# Reading an antibody interface with the fnkC MATH domain

The target is the MATH domain of fnkC, a probable inactive serine/threonine-protein kinase from Dictyostelium discoideum. The site is a largely helical stretch, together with nearby strand and loop residues, and the binder is an antibody Fv. None of these antibodies has been made or assayed, so every structure and outcome is a prediction.

Target sequence: QGSWIISINNFSNRKDQFYSPIFSLIGSNWRCKFYSNGKDASTSGKLSIFISNCDLLNNPFTIFLEKSISYKLTLINQKNPNESIQKSSSHTFSIKEFNHGYGSFIGLFSLLNPNNGFLVNNTIKVRIDA

Starting antibody: VH: QVQLVQSGAEVKKPGSSVKVSCKASGGSISSFLVHWVRQAPGQGLEWMGIINAAKDKAYYNQRFKGRVTITADESTSTAYMELSSLRSEDTAVYYCARDGEVKGGKLDDDVWGQGTLVTVSS VL: DIVMTQTPLSLSVTPGQPASISCRSSQSLQNIKGTNLLHWYLQKPGQSPQLLIYEASNRYSGVPDRFSGSGSGTDFTLKISRVEAEDVGVYYCMQDRVFPLTFGQGTKLEIK

Modelled complex:
Amino acid sequence: QGSWIISINNFSNRKDQFYSPIFSLIGSNWRCKFYSNGKDASTSGKLSIFISNCDLLNNPFTIFLEKSISYKLTLINQKNPNESIQKSSSHTFSIKEFNHGYGSFIGLFSLLNPNNGFLVNNTIKVRIDA
Amino acid sequence: QVQLVQSGAEVKKPGSSVKVSCKASGGSISSFLVHWVRQAPGQGLEWMGIINAAKDKAYYNQRFKGRVTITADESTSTAYMELSSLRSEDTAVYYCARDGEVKGGKLDDDVWGQGTLVTVSS
Amino acid sequence: DIVMTQTPLSLSVTPGQPASISCRSSQSLQNIKGTNLLHWYLQKPGQSPQLLIYEASNRYSGVPDRFSGSGSGTDFTLKISRVEAEDVGVYYCMQDRVFPLTFGQGTKLEIK
């Protein structure tokens, strides 16, 4: 069990899709992939957040490995923590399915509204619990 | 440590099959991945495939397209490679090898079987 | 498939002199962490291959320090600072960045 917080600064300047830095959690290396306006047409207007296992991409022998975890992704409300948005899932990570997450984590109107507290100083924060 | 001992040389006719064994001692075949590599006389090394004996799962070089089957028997600590529809071009020394593992920035356990000569002639 | 090209294919060396073998891959052998998944093997006459260098530059246990590996991405070099009689055999580079694993053609080292 462990927890990590990602800070994505300069959010408005980011590409349509980008990765967080790699971080260590529960004995493995991970990163998150963000789509700032949806992964595809069905998620247009939404922030997409996926967690990816990086160790499965290091060499081909990981074709024999699977890693089942339960995880939580929390988009932190930096002004009112009680209004944070959390989504939980379980997934078996493998070389064929090395990422998992949510195409519609939050609507962009809600994310970008300065009164809502998710985007502060052009920065969003996401906590990963596993 | 781990040693890999292979079955003896074989002479086969075209169209037949051969099954080469690779017995692990000093450790269980289920504790590591096993590669199969062949070498035609005077030629280089050619990777055939790999097995995870613990999961009974193998992956094959598509060059052999269904002619190769790699299996393992945990109870005898032995891996097997079977090559079917033999041709003269399959004349080679066949090796099994333990997959190495990097720990603490250092690789240990480079282990190869002694090789098995398979001769295919009419 | 990643093609591994070795040069030269044959090398005749006076004992005590250096030797250098090149291996070039058709694709980068670096993984996501920047590790070069390129390895060097020696096959002495009548023997199974034995590992010399792993991950481009690390000497395997028991390998003399006259052997060294260098390079990154697609270009790699194995060097022997002073060739000895026991170094005779065929040298292969091998990649395990993607399946199928592939070897170079081999470089035969002889003493003249």
């Amino acid at each position: 069990q462990g927890s990590w917080i990602i800070s994505i600064n300069n959010f408005s300047n980011r590409k349509d899709q980008f990765y967080s830095p790699i971080f260590s959690l529960i004995g493995s290396n991970w990163r998150c992939k963000f789509y700032s306006n949806g992964k595809d047409a069905s998620t247009s207007g939404k922030l997409s957040i996926f967690i990816s296992n990086c160790d499965l991409l290091n060499n081909p022998f990981t074709i024999f490995l699977e890693k089942s975890i339960s995880y939580k992704l929390t988009l932190i409300n930096q002004k009112n923590p009680n209004e944070s948005i959390q989504k939980s899932s379980s997934h078996t990570f493998s070389i064929k399915e090395f990422n998992h997450g949510y195409g519609s984590f939050i609507g962009l109107f809600s994310l970008l509204n300065p009164n809502n507290g998710f985007l502060v100083n052009n920065t969003i924060k996401v906590r990963i619990d596993a | 440590q781990v040693q890999l001992v292979q079955s003896g040389a074989e002479v086969k006719k075209p169209g037949s099959s051969v099954k080469v064994s690779c017995k692990a001692s000093g450790g269980s075949i289920s504790s590591f991945l096993v590669h199969w590599v062949r070498q035609a006389p005077g030629q280089g090394l050619e990777w055939m495939g790999i097995i995870n004996a613990a999961k009974d799962k193998a992956y094959y070089n598509q060059r052999f397209k269904g002619r190769v089957t790699i299996t393992a028997d945990e109870s005898t600590s032995t891996a097997y490679m079977e090559l079917s529809s033999l041709r003269s071009e399959d004349t080679a020394v066949y090796y099994c090898a333990r997959d190495g593992e990097v720990k603490g920035g250092k690789l240990d356990d480079d282990v190869w079987g002694q090789g098995t000569l398979v001769t295919v002639s009419s | 498939d990643i093609v591994m090209t070795q040069t030269p294919l044959s090398l005749s060396v006076t004992p005590g002199q250096p030797a250098s073998i090149s291996c070039r891959s058709s694709q980068s052998l670096q993984n996501i962490k920047g590790t070069n998944l390129l390895h060097w093997y020696l096959q002495k006459p009548g023997q199974s291959p034995q590992l010399l260098i792993y991950e481009a530059s690390n000497r395997y246990s028991g390998v003399p320090d006259r052997f060294s590996g260098s390079g990154s991405g697609t270009d790699f070099t194995l060097k022997i600072s002073r060739v000895e009689a026991e170094d005779v055999g065929v040298y292969y580079c091998m990649q395990d960045r993607v399946f199928p694993l592939t070897f170079g053609q081999g470089t035969k080292l002889e003493i003249k």

Numbering runs sequentially along each chain, and antibody residues are marked heavy or light. At the start, both chains surround target Phe61, while the heavy chain also covers target Ile63 and Phe64. The light chain meets target Asp55, Asn58, Asn59 and Pro60. Each mutant is compared with the parent, the best design so far.

## The first light loop and the Phe64 flank

What happens if we change heavy leucine 107 to isoleucine, light lysine 33 to phenylalanine and light phenylalanine 99 to leucine? The modelled interface improves greatly, and this mutant becomes the parent. Light Lys33 forms a salt bridge with target Asp55 and touches Asn58. The phenylalanine gives up that bridge but spreads across target Ile22, Asn29, Cys54, Asp55 and Asn58, while neighbouring light Ile32 reaches target Arg31. Light Leu99 keeps target Pro60 but loses Phe61, and heavy 107 makes no lasting contact in either form. Broad packing plausibly outweighs the lost charge pair, although the three mutations are not separated.

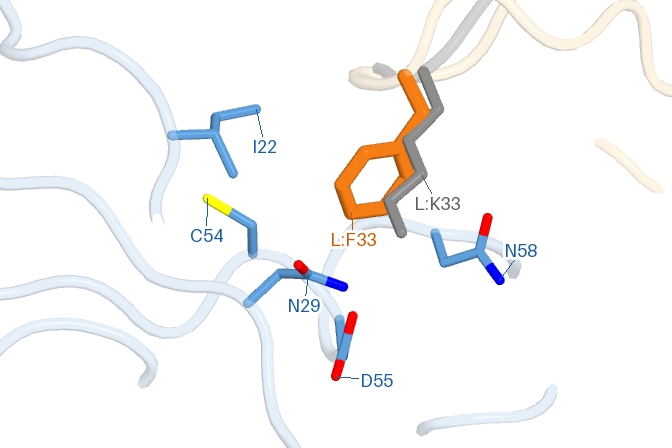
Light lysine 33 to phenylalanine, with the old side chain gray, the new one orange, and target Ile22, Asn29, Cys54, Asp55 and Asn58 blue. These views use one predicted model apiece and draw its polar contacts as dashes; the text follows the consensus of the predictions, so the two can differ.

How about heavy lysine 55 to tyrosine, heavy lysine 57 to aspartate and light phenylalanine 33 to histidine? The calculation strongly disfavors them. In the parent, both lysines lie against target Phe64, probably through their long hydrocarbon stems, which aspartate lacks. Histidine also makes light 33 more polar. The mutant cannot be placed reliably on the target, so these explanations are conjecture.

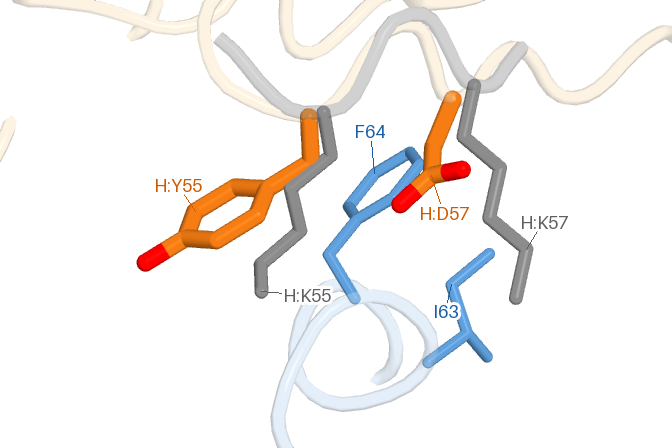
Heavy lysine 55 to tyrosine and lysine 57 to aspartate, overlaid on the parent's pose beside target Ile63 and Phe64.

What follows from heavy lysine 55 to threonine, light phenylalanine 33 to proline and light valine 98 to isoleucine? The predicted effect is strongly negative, with no dependable binding geometry. Light Val98 only grazes target Pro60 in the parent, so suspicion falls more on the other two mutations. Threonine shortens a side chain resting on target Phe64, and proline removes the aromatic ring while constraining the loop.

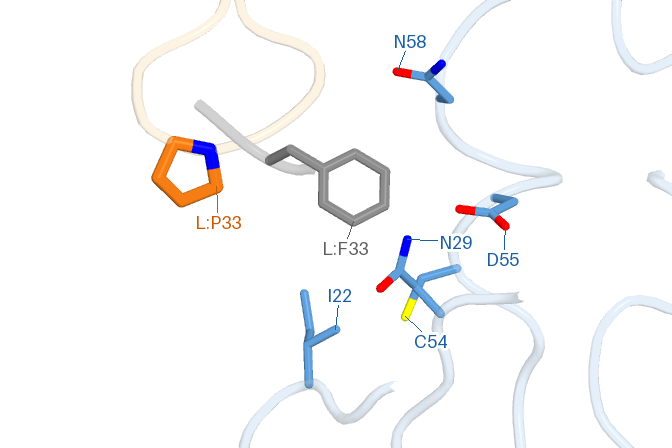
Light phenylalanine 33 to proline, overlaid on the parent's pose among target Ile22, Asn29, Cys54, Asp55 and Asn58.

## Around target Phe61 and Asn58

Where do heavy serine 31 to lysine, light glutamine 30 to leucine and light aspartate 96 to methionine take us? This mutant is favored by the calculation, and all three mutations carry forward. The first two positions have no stable contact before or after, whereas light 96 touches target Phe61 throughout. Methionine is probably a more suitable neighbour for that ring than a carboxylate, which is costly to remove from water.

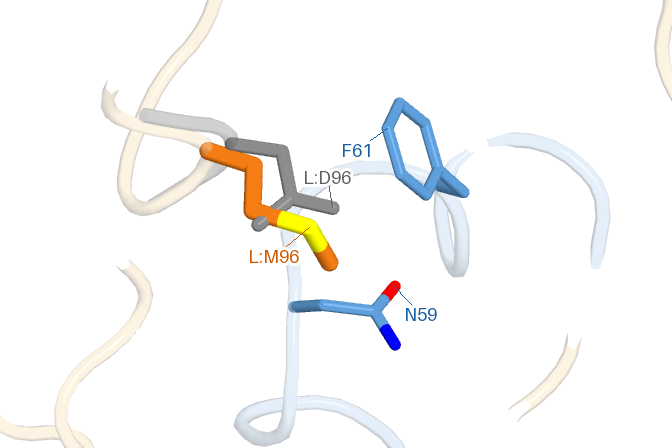
Light aspartate 96 to methionine, beside target Asn59 and Phe61.

What if we change heavy aspartate 99 to glutamate, heavy valine 102 to threonine and light phenylalanine 33 to lysine? The modelled interface deteriorates sharply. Heavy 99 still meets target Phe61, and heavy 102 still has no steady partner. The visible loss is at light 33, where lysine touches only target Asn58 and does not recover its original salt bridge.

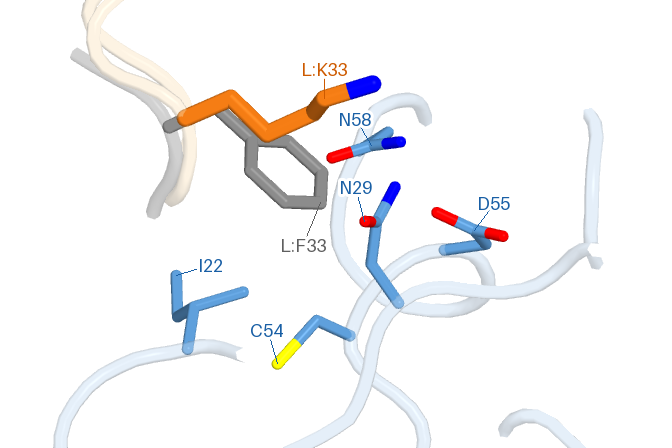
Light phenylalanine 33 to lysine, with target Ile22, Asn29, Cys54, Asp55 and Asn58.

How does a mutant fare with heavy histidine 35 to serine, heavy aspartate 99 to phenylalanine and light asparagine 31 to leucine? It is strongly disfavored by the calculation, and its placement is uncertain. Both heavy positions border target Phe61 in the parent, so shrinking one and enlarging the other may distort that pocket. Light Asn31 hydrogen-bonds to the backbone and side chain of target Asn58, which a leucine side chain cannot do.

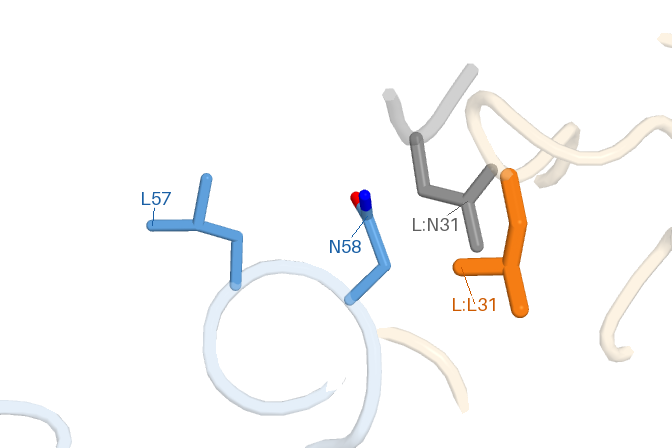
Light asparagine 31 to leucine, near target Leu57 and Asn58.

What would you expect from heavy aspartate 99 to isoleucine with light methionine 96 to tryptophan? The predicted effect is positive, and the pair enters the parent. Light Trp96 keeps target Phe61 and extends to Asn59. Heavy Ile99 loses steady contact with the target, but heavy Glu101 and light Leu99 now lean on target Phe61. The larger ring may fill the space better, or removing a charge may let its neighbours settle; either could contribute.

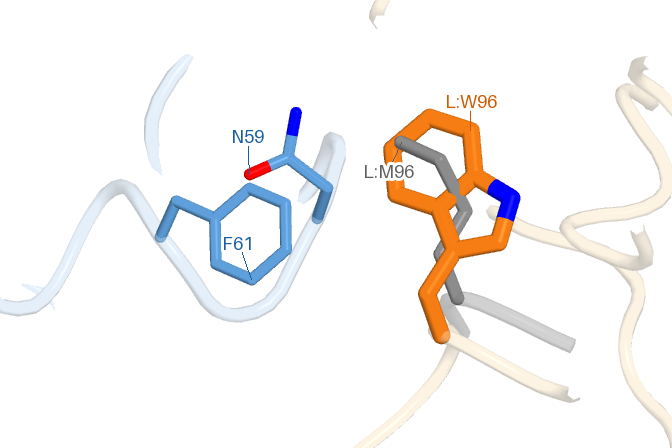
Light methionine 96 to tryptophan, beside target Asn59 and Phe61.

And light asparagine 31 to leucine together with light arginine 97 to leucine? The calculation disfavors this pair heavily and finds no trustworthy arrangement. In the parent, light Arg97 only brushes target Pro60, while light Asn31 both packs against and hydrogen-bonds to target Asn58. Losing those bonds is the likelier cause, though the arginine could matter to its own loop.

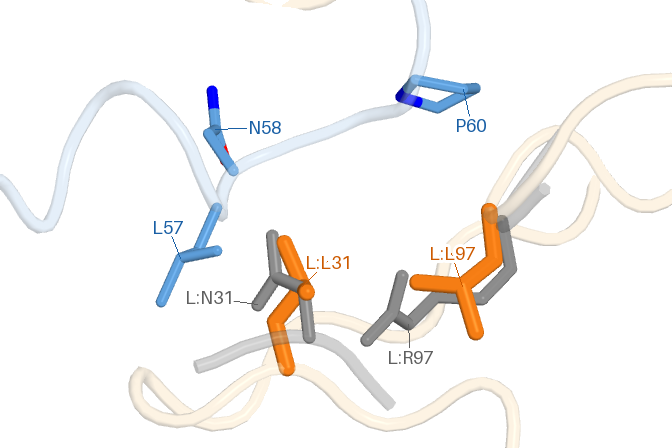
Light asparagine 31 to leucine and arginine 97 to leucine, overlaid on the parent's pose near target Leu57, Asn58 and Pro60.

## The light chain's rings and their neighbours

What comes of heavy leucine 33 to methionine, heavy glutamate 101 to isoleucine and light phenylalanine 33 to histidine? The predicted effect is large and negative. Both heavy positions keep their partners. Light His33, however, exchanges broad packing for a hydrogen bond to target Asn58, and light Asn31 loses its bond to that side chain. The new bond appears to displace an existing one while leaving the patch uncovered.

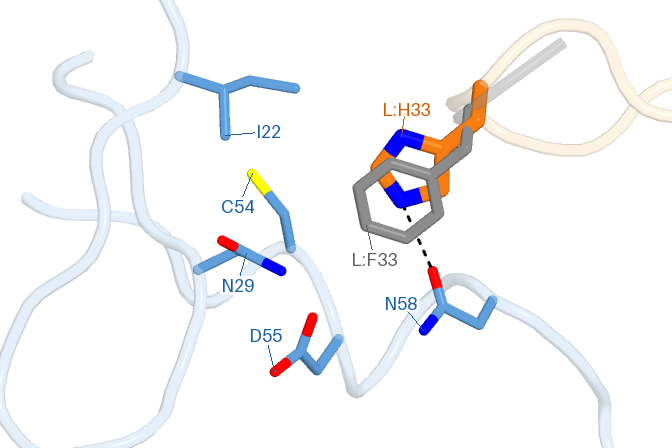
Light phenylalanine 33 to histidine, with target Ile22, Asn29, Cys54, Asp55 and Asn58.

How does the interface respond to light asparagine 31 to valine and light tryptophan 96 to tyrosine? In the model it deteriorates greatly. Light Val31 still touches target Asn58 but makes no hydrogen bonds to it. Light Tyr96 holds target Phe61 without reaching Asn59, and light Phe33 slips off target Asp55. Both polar anchoring and packing suffer, so neither mutation can take the blame alone.

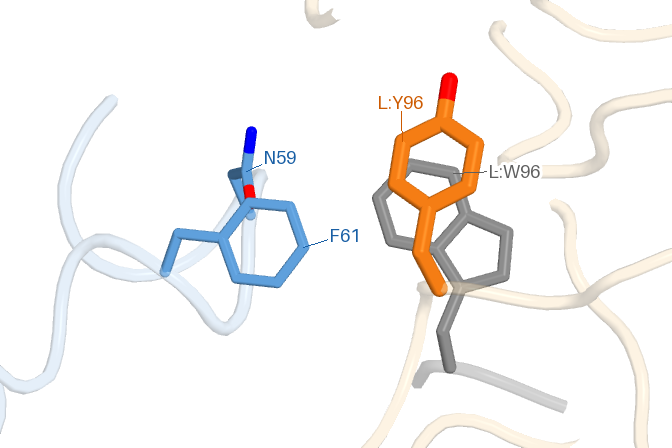
Light tryptophan 96 to tyrosine, beside target Asn59 and Phe61.

What about light phenylalanine 33 to tyrosine with light leucine 37 to valine? This mutant is strongly disfavored by the calculation. The tyrosine hydrogen-bonds to target Asn29 and Asp55 but leaves Cys54, and light Ile32 gains packing and a backbone bond to target Asn58. Against these gains, light Asn31 loses its bonds to target Asn58, and both light 37 and light Trp96 lose target Asn59. New hydrogen bonds seem not to repay the disruption around them.

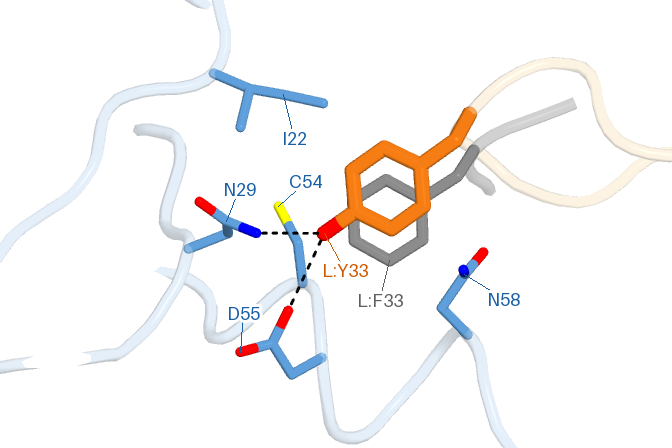
Light phenylalanine 33 to tyrosine, among target Ile22, Asn29, Cys54, Asp55 and Asn58.

What if light phenylalanine 33 to tyrosine comes instead with heavy isoleucine 50 to threonine and heavy asparagine 52 to glycine? The predicted effect is negative. This time the tyrosine keeps all the phenylalanine's partners and adds hydrogen bonds to target Asp55 and the backbone of Cys54. Heavy Thr50 loses target Phe61, however, and heavy Gly52 scarcely reaches target Phe64. The cost may therefore lie in the heavy chain, leaving tyrosine's own merit unsettled.

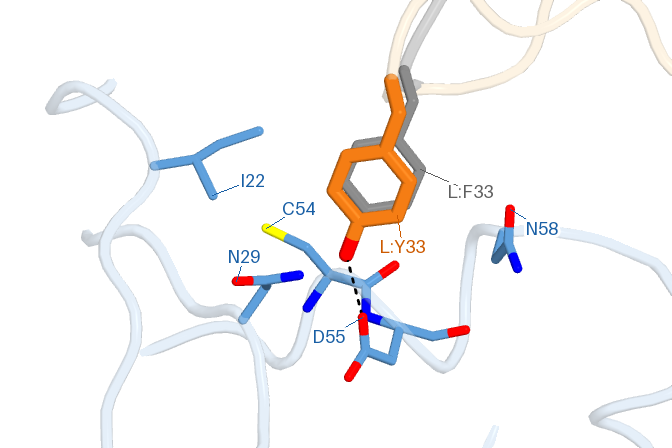
Light phenylalanine 33 to tyrosine, shown with target Ile22, Asn29, Cys54, Asp55 and Asn58.

## Where heavy and light meet

What do we get from heavy asparagine 52 to leucine, heavy glutamate 101 to methionine and light leucine 101 to phenylalanine? The calculation strongly disfavors the combination and yields no reliable complex. In the parent, heavy Asn52 meets target Phe64, and the other two meet target Phe61. Crowding is possible, but the contacts cannot settle the cause. Simply adding hydrophobic groups near target rings is evidently not enough.

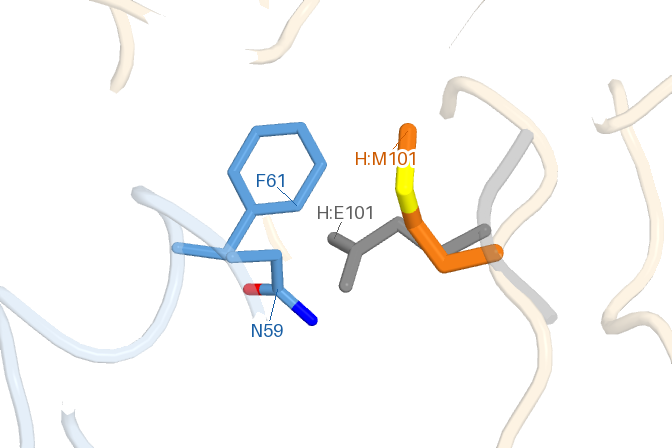
Heavy glutamate 101 to methionine, near target Asn59 and Phe61.

Which way do heavy isoleucine 99 to serine, heavy lysine 106 to glutamate and light tryptophan 96 to aspartate move things? The modelled interface deteriorates markedly. Heavy Ser99 only skims target Phe61, and heavy 106 remains without a stable contact. Light Asp96 keeps target Phe61 but loses Asn59, while light Leu99 loses target Phe61. A short, charged side chain at light 96 again looks poorly suited to this pocket.

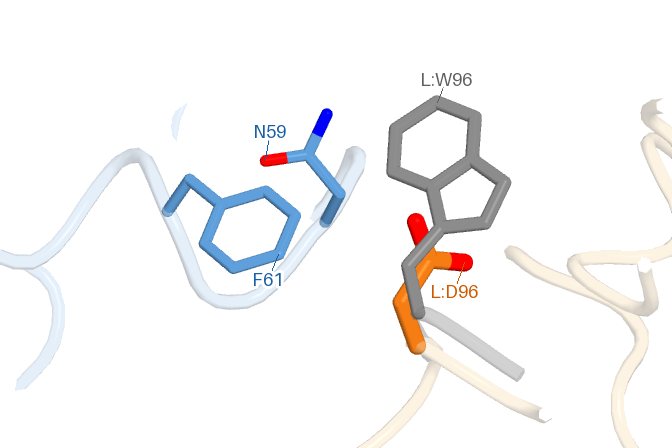
Light tryptophan 96 to aspartate, beside target Asn59 and Phe61.

How do heavy asparagine 52 to serine, light phenylalanine 33 to leucine and light tryptophan 96 to methionine compare with the parent? Their predicted effect is strongly negative. Heavy Ser52 retains target Phe64, but light Leu33 covers only target Ile22 and Asn29, and light Met96 loses target Asn59. Both light replacements are hydrophobic, which suggests that the rings' size and shape matter too.

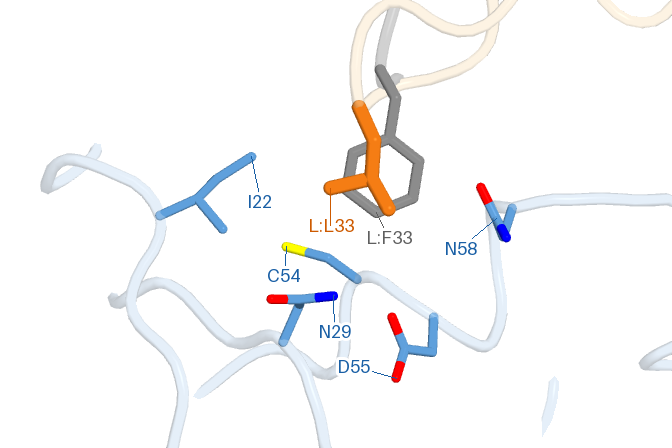
Light phenylalanine 33 to leucine, with target Ile22, Asn29, Cys54, Asp55 and Asn58.

## The whole interface

The best design is the parent that emerges when heavy Ile99 and light Trp96 are introduced. It also carries heavy Lys31 and Ile107 and light Leu30, Phe33 and Leu99. The calculation strongly favors it over the start and models its interface with confidence.

Final antibody: VH: QVQLVQSGAEVKKPGSSVKVSCKASGGSISKFLVHWVRQAPGQGLEWMGIINAAKDKAYYNQRFKGRVTITADESTSTAYMELSSLRSEDTAVYYCARIGEVKGGKIDDDVWGQGTLVTVSS VL: DIVMTQTPLSLSVTPGQPASISCRSSQSLLNIFGTNLLHWYLQKPGQSPQLLIYEASNRYSGVPDRFSGSGSGTDFTLKISRVEAEDVGVYYCMQWRVLPLTFGQGTKLEIK

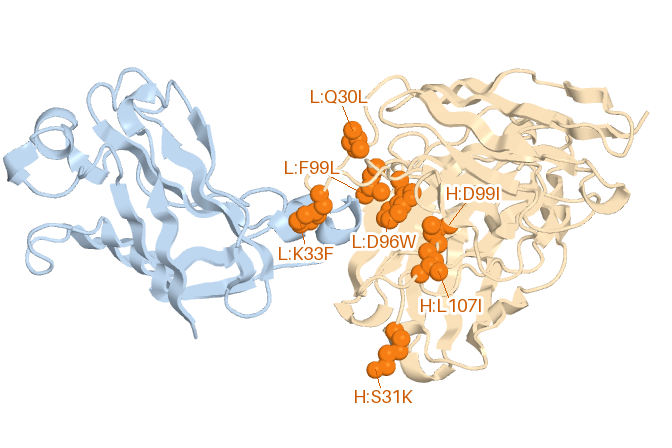
The final complex, with the target pale blue, the antibody pale orange and side chains that differ from the start as orange spheres.

So what does this target want? The predictions favor a broad, nonpolar ring at light 33, with phenylalanine spanning target Ile22, Asn29, Cys54, Asp55 and Asn58. They favor asparagine at light 31 to hydrogen-bond to target Asn58, and tryptophan at light 96 to bridge target Asn59 and Phe61, with light Leu37 also against target Asn59.

The favored design encloses target Phe61 with heavy Leu33, His35, Ile50 and Glu101 and light Leu99 and Leu101, and keeps the second heavy loop against target Phe64. Since mutations always come in groups here, individual preferences remain inferences. Within that limit, the predictions argue against aspartate or smaller side chains at light 96, against lysine, histidine, proline or leucine at light 33, and against trading the hydrogen bonds of light Asn31 for a hydrophobic side chain.